# Fitting a nanobody to the helical face of an EthD domain

A protein surface that mixes oily and charged groups poses a chemical problem: a binder must shield the former from water without stranding the latter. The target here, an EthD domain-containing protein from Pseudomonadota, offered such a surface, with phenylalanines lying close to lysines and acidic residues. All structures and outcomes below came from prediction and may not hold for real molecules.

Target sequence: MILVSVMYPGGADAQPFDLDYYLKHHMPLVRERWSSMGLEKAEVVKASGTPDGSPAPFQVIALLTFRSLDDFKQAGAAHGKEIFGDIPNFFKGQPVVQINEPQSF

Starting nanobody: QVQLQESGGGLVQAGGSLRLSCAASGNIRRFVRIGWYRQAPGKEREFVAGILLGFFEEYADSVKGRFTISRDNAKNTVYLQMNSLKPEDTAVYYCAVSLRFGSPYAEGVDYWGQGTQVTVSS

Predicted complex (target, then binder):
């Protein structure tokens, strides 16, 4: 099981993020294309601040849980062109993408 | 600022193989897509193959199963292994980098290489 973090930069110089489009169009597209390809959970969080009041480094974060790394590779190969090609419709900047291994404690 | 240098083009008979190389300068971690486009005489540049986010291999339908894209991060170099070449593959091949998310169409490319000629004879 892996967790993919898609993190959209925030702060004073950040590009605007169209959250309404993201929640109503982009994320439903992601779920529709990737739910049959090992996407088990998709969550979106919006930055509400930092403890010291400095600007949040990321204004929006999507957390995508895939059954395996191979499933994520195949999902992106099959539909990444469409899904990543949709990003300019809600964000003119460049997200940061990180692949994570959930840890137990 | 990104500079791209292609190599490995040439003349080959149908059924043969070539390996193209693209050496990139700049911060490769900022590349959204790095890959290959081609342009035959009188035609528009078309997408051939690319690596999205340094991870996802993308191929045009016309080259799937024949071409393989790969990357050497230590050398900032991308390779296109072209097997089972056909006369229809004759074109100038361009290395290309996109720094922005979007479609792989040519208008989404931020930097182009100078191109390398591939000629496939029957």
């Amino acid at each position: 099981m892996i967790l993919v973090s898609v993190m959209y930069p925030g702060g004073a110089d950040a590009q605007p993020f169209d959250l309404d489009y993201y929640l109503k169009h982009h994320m439903p597209l992601v779920r529709e294309r990737w739910s049959s390809m090992g996407l088990e959970k998709a969550e979106v969080v919006k930055a509400s601040g930092t403890p010291d009041g400095s600007p949040a480094p990321f204004q929006v974060i999507a957390l995508l849980t895939f059954r395996s790394l191979d499933d994520f590779k195949q999902a992106g190969a099959a539909h990444g062109k469409e899904i990543f090609g949709d990003i300019p419709n809600f964000f003119k900047g460049q997200p940061v993408v990180q692949i994570n291994e959930p840890q137990s404690f | 600022q990104v500079q791209l240098q292609e190599s490995g083009g040439g003349l080959v008979q149908a059924g043969g193989s070539l390996r193209l190389s693209c050496a990139a300068s700049g911060n490769i971690r900022r590349f959204v897509r790095i890959g290959w486009y081609r342009q035959a005489p009188g035609k528009e540049r078309e997408f051939v193959a690319g690596i999205l986010l340094g991870f996802f291999e993308e191929y045009a339908d016309s080259v799937k199963g024949r071409f393989t894209i790969s990357r050497d991060n230590a050398k900032n170099t991308v390779y296109l292994q072209m097997n089972s070449l056909k006369p229809e593959d004759t074109a100038v091949y361009y290395c290309a980098v996109s720094l922005r998310f979007g479609s792989p169409y040519a208008e989404g490319v931020d930097y182009w290489g100078q191109g390398t000629q591939v000629t496939v004879s029957s």

Residues are numbered sequentially along each chain, not by an antibody scheme. The starting nanobody met the target through Leu52, Leu53, Phe55 and Phe56 of its CDR2 loop and Phe101 and Pro104 of its CDR3 loop. Each step made replacements in the template, meaning the best design so far, and was compared with it.

## The phenylalanines of CDR2 and CDR3

The first step put tryptophan in place of Phe55 and aspartate in place of Glu58, and predicted affinity decreased. Phe55 had rested against the target's Leu69, Phe72, Lys73 and Ile99, whereas Glu58 only grazed target Lys81. The variant had no reliable pose, perhaps because the larger ring fitted poorly, and the template was kept.

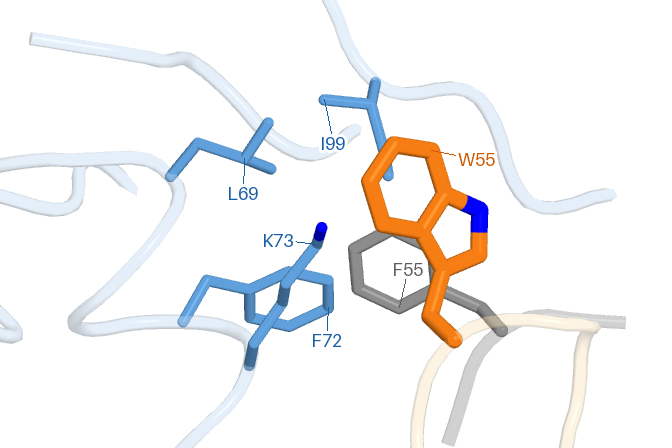
Tryptophan in place of Phe55 near target Leu69, Phe72, Lys73 and Ile99, with the old side chain gray, the new one orange and target residues blue. Each close-up shows one of several predicted models, with close polar atoms joined by dashes; the discussion ignores those that don't recur across predictions.

Tryptophan in place of Phe55, now with leucine in place of Phe56, was strongly disfavored by the calculation. Phe56 had lain against target Phe72, Lys73, Gly76 and Phe84. Glycine leaves a helix surface open to a flat ring, a fit that leucine may not reproduce. The model could not place this variant confidently.

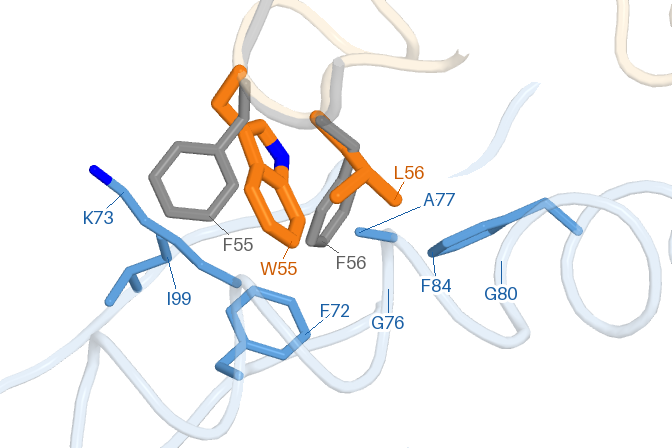
Tryptophan 55 and leucine 56, overlaid on the template's pose, near target Phe72, Gly76 and Phe84.

With leucine in place of both Phe55 and Phe101, the nanobody badly underperformed in silico. Phe101 had covered a nonpolar patch formed by target Phe84, Ile87 and Pro95. Both positions stayed hydrophobic but lost surface area, and without a dependable pose their effects could not be separated.

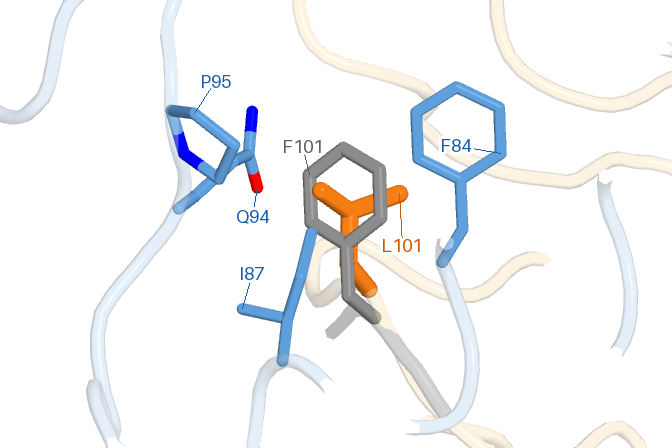
Leucine in place of Phe101 beside target Phe84, Ile87 and Pro95.

Next came tryptophan in place of Leu53, tyrosine in place of Phe55 and serine in place of Phe101. Predicted affinity fell sharply, and the pose became uncertain. Leu53 had shared target Phe84 with Phe101, so added bulk at one position and a small polar group at the other could each have spoiled that packing.

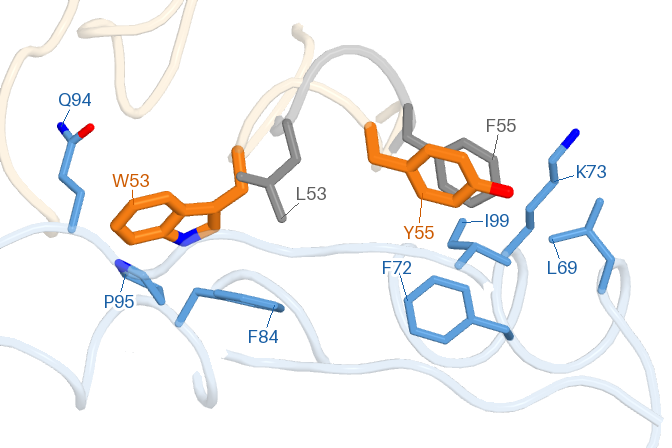
Tyrosine 55 and tryptophan 53 among target Phe72, Lys73, Phe84 and Pro95.

Valine in place of Phe56, tested alone, was disfavored by the calculation. No convincing pose remained, and here a single replacement was responsible. A short, branched side chain probably could not bridge target Phe72 and Phe84 as the ring had.

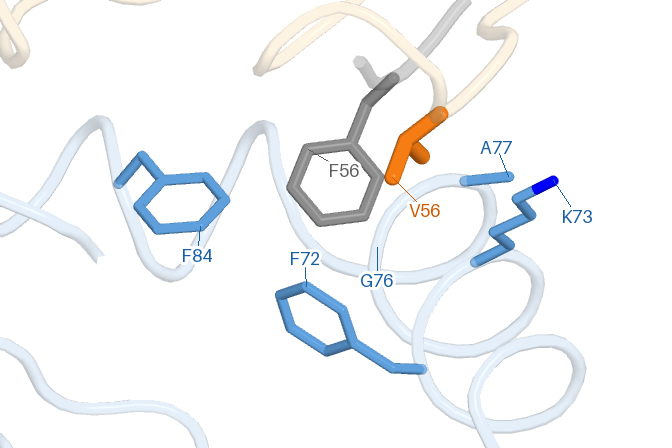
Valine in place of Phe56 near target Phe72, Gly76 and Phe84.

A step with valine in place of Leu52 and leucine in place of both Phe55 and Phe56 also underperformed in silico. Leu52 had been another partner of target Phe84, so the step trimmed three contacting side chains at once. Its binding geometry was unresolved, and the starting design remained the template.

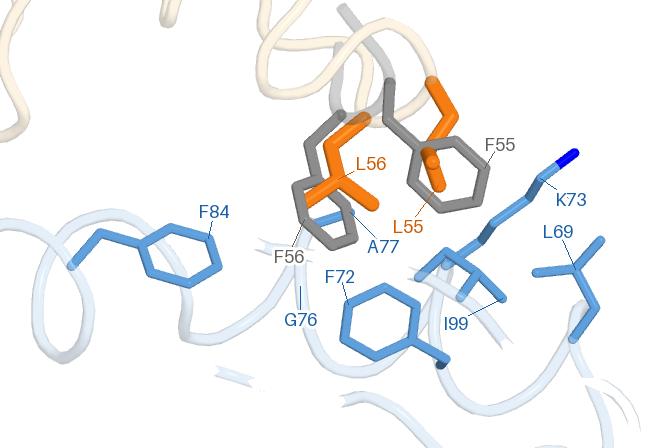
Leucines in place of Phe55 and Phe56 near target Phe72, Lys73 and Phe84.

## The rim around target Lys81

Isoleucine in place of Glu58 increased predicted affinity. Glutamate had scarcely reached target Lys81, despite their opposite charges, whereas isoleucine packed against both Lys81 and Ala77. A lysine's charge sits at the end of a hydrocarbon stem, which plausibly made a good partner for the nonpolar side chain. This variant became the template.

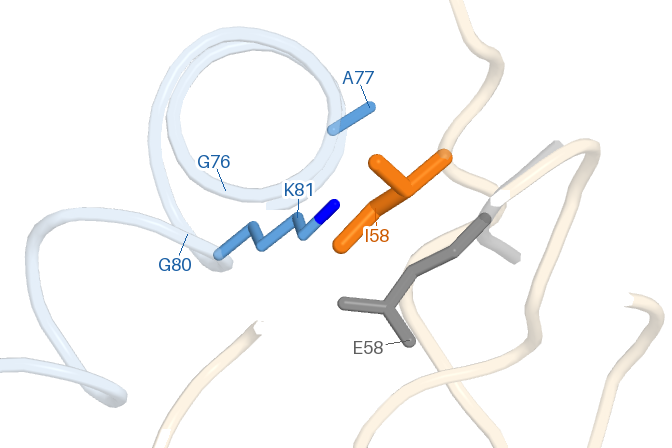
Isoleucine in place of Glu58 beside target Ala77 and Lys81.

Methionine in place of Leu99 and arginine in place of Pro104 were together disfavored by the calculation. Methionine, like leucine, only brushed target Gln94. Proline had packed against target Lys81, but arginine found no stable partner, possibly because the two positive charges repelled. The template stood.

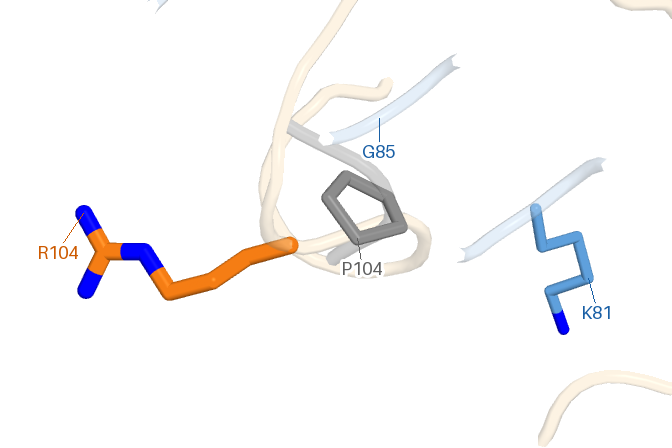
Arginine in place of Pro104 near target Lys81 and Gly85.

## The core around target Phe84 and its edges

Lysine in place of Ile58, with tyrosine in place of Phe101, caused a large decrease in predicted affinity. In the template, Phe101 both packed on its nonpolar patch and made a backbone hydrogen bond to target Gln94. A hydroxyl on that patch or a positive charge beside target Lys81 might have been costly, but no trustworthy pose emerged to decide between them.

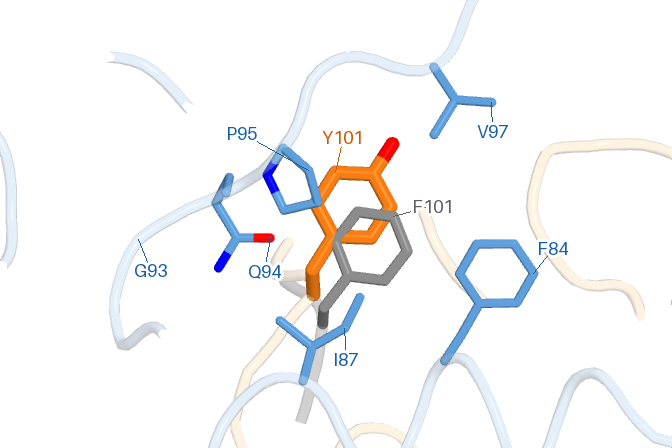
Tyrosine in place of Phe101, overlaid on the template's pose, near target Phe84, Ile87 and Pro95.

When the step was leucine in place of Phe56 and valine in place of Gly102, the variant fell far short in silico. Gly102 had lightly touched target Gly85 and Pro88. Valine may have restricted the loop, though losing the ring at position 56 could also explain the uncertain pose.

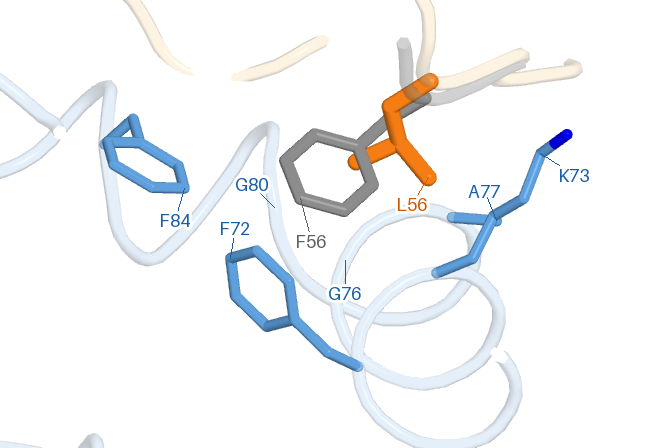
Leucine in place of Phe56, overlaid on the template's pose, near target Phe72, Gly76 and Phe84.

Pairing leucine in place of Phe56 with asparagine in place of Phe101 was heavily disfavored by the calculation. Both rings that had contacted target Phe84 were gone, and a polar amide is ill suited to covering hydrocarbon. Again the model settled on no clear arrangement.

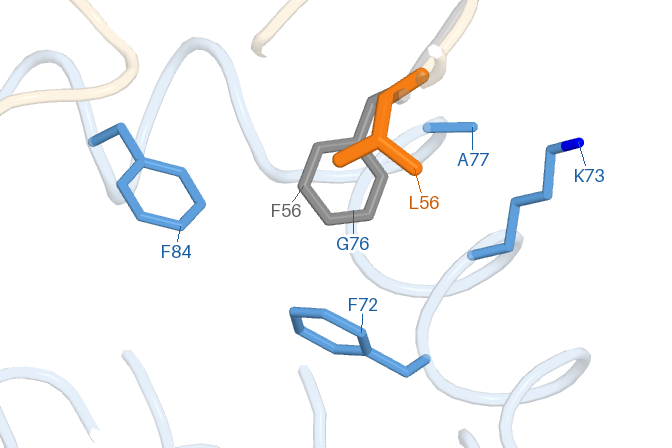
Leucine 56, overlaid on the template's pose, beside target Phe72, Lys73 and Phe84.

Predicted affinity dropped steeply with leucine in place of Phe101 and arginine in place of Pro104, and the pose was unreliable. Arginine 104 had earlier accompanied a smaller loss, which suggested, without proving, that leucine covered target Phe84, Ile87 and Pro95 less well than the ring.

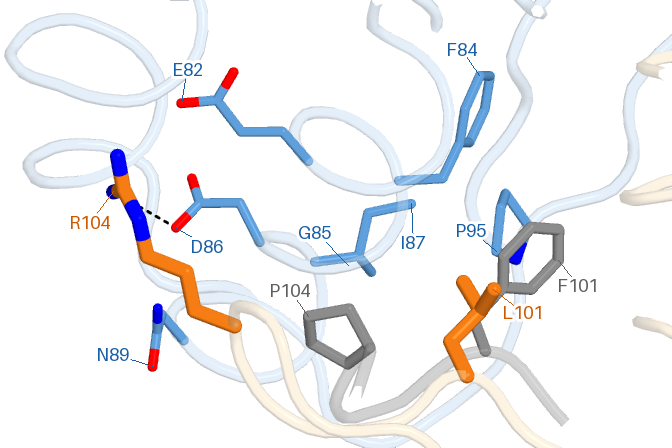
Leucine 101 and arginine 104 near target Phe84, Gly85, Ile87 and Pro95.

## CDR2 along the target helix

Proline in place of Glu57 and tyrosine in place of Ile58 underperformed in silico. Position 57 still only skimmed target Ala77. Tyrosine kept the contact with target Lys81 but lost isoleucine's packing on Ala77. That loss, or proline's constraint on the backbone, may have outweighed a new contact between binder Tyr105 and Lys81. The isoleucine 58 design remained the template.

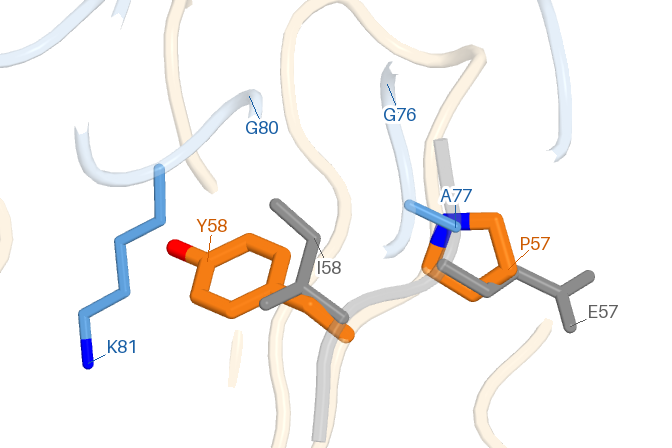
Tyrosine 58 and proline 57 beside target Ala77 and Lys81.

The calculation favored leucine in place of Phe55 combined with serine in place of Gly102. Leucine held on to target Phe72 and Lys73 but gave up Leu69 and Ile99, while serine stayed at the fringe of Gly85 and Pro88. These contacts did not explain the gain. Position 55 evidently needed no ring, so earlier losses with leucine there probably owed more to the accompanying replacements. Both changes entered the template.

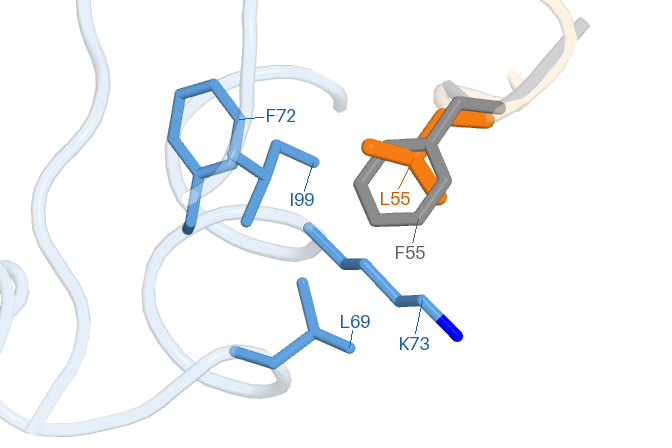
Leucine in place of Phe55 near target Leu69, Phe72, Lys73 and Ile99.

## CDR3 and the charged residues of the target

With histidine in place of Arg33, in CDR1, and glutamine in place of Pro104, predicted affinity increased. Histidine lost arginine's faint contact with target Phe84 and Gly85. Gln104 and Ser102 each formed a backbone hydrogen bond to target Lys81, while Phe101 reached target Pro88 and Ser103 met target Gly85. Meanwhile, binder Phe47 and Ile58 stopped packing on Lys81, and Leu52 left Phe84. Removing proline may have let CDR3 settle differently, although neither replacement was tested alone. Both were carried forward.

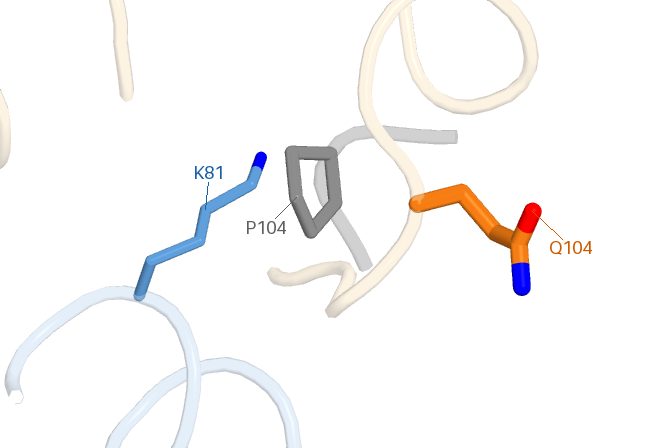
Glutamine in place of Pro104 beside target Lys81.

Methionine in place of Leu53, arginine in place of Ser103 and tryptophan in place of Tyr105 together outperformed the template in silico. Methionine kept target Phe84 and extended to Val97 on a strand. Serine had packed only on target Gly85, whereas arginine lay along Glu82, Gly85 and Asp86, hydrogen bonding to the Glu82 backbone and forming a salt bridge with Asp86. Tryptophan, like tyrosine, rested on target Lys81. Charge pairing and wider nonpolar coverage were both plausible contributors, and all three replacements were kept.

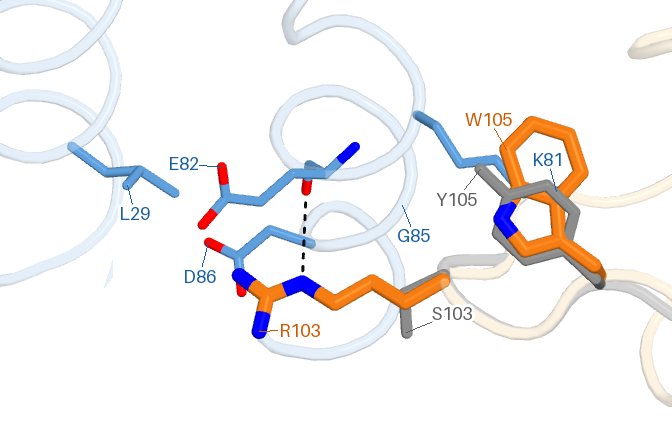
Arginine 103 and tryptophan 105 near target Lys81, Glu82, Gly85 and Asp86.

## What the target asks of a binder

That variant was the best overall, with a confidently modelled interface and a predicted affinity far above that of the starting nanobody.

Final sequence: QVQLQESGGGLVQAGGSLRLSCAASGNIRRFVHIGWYRQAPGKEREFVAGILMGLFEIYADSVKGRFTISRDNAKNTVYLQMNSLKPEDTAVYYCAVSLRFSRQWAEGVDYWGQGTQVTVSS

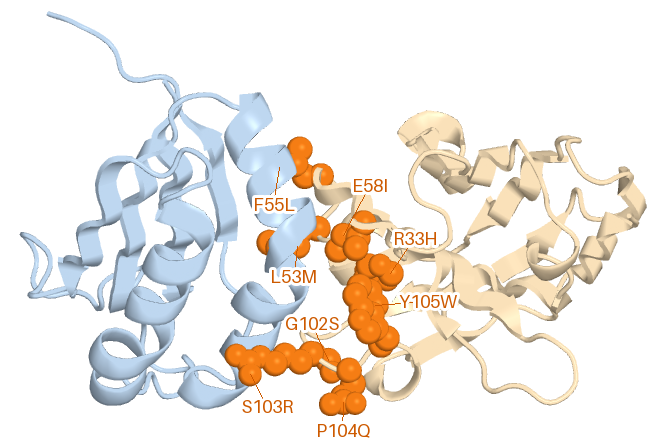
The final complex, with the target pale blue, the binder pale orange and side chains that differ from the start as orange spheres.

The predictions favored a hydrophobic core built on binder Phe56 and Phe101, the first spanning target Phe72 and Phe84 and the second covering Phe84, Ile87, Pro88 and Pro95. Every variant that replaced either ring was disfavored, although only position 56 was tested alone. Around this core, the preferred designs carried aliphatic side chains: methionine at 53, leucine at 55 and isoleucine at 58, against target Ala77.

At the charged edge, the calculation favored a CDR3 with serine at 102 and glutamine at 104 making backbone hydrogen bonds to target Lys81, tryptophan at 105 packed on that lysine, and arginine at 103 facing target Glu82 and Asp86. On the evidence of combined replacements, the predictions argued against larger rings at 55 and against positive charges at 58 or 104, beside target Lys81.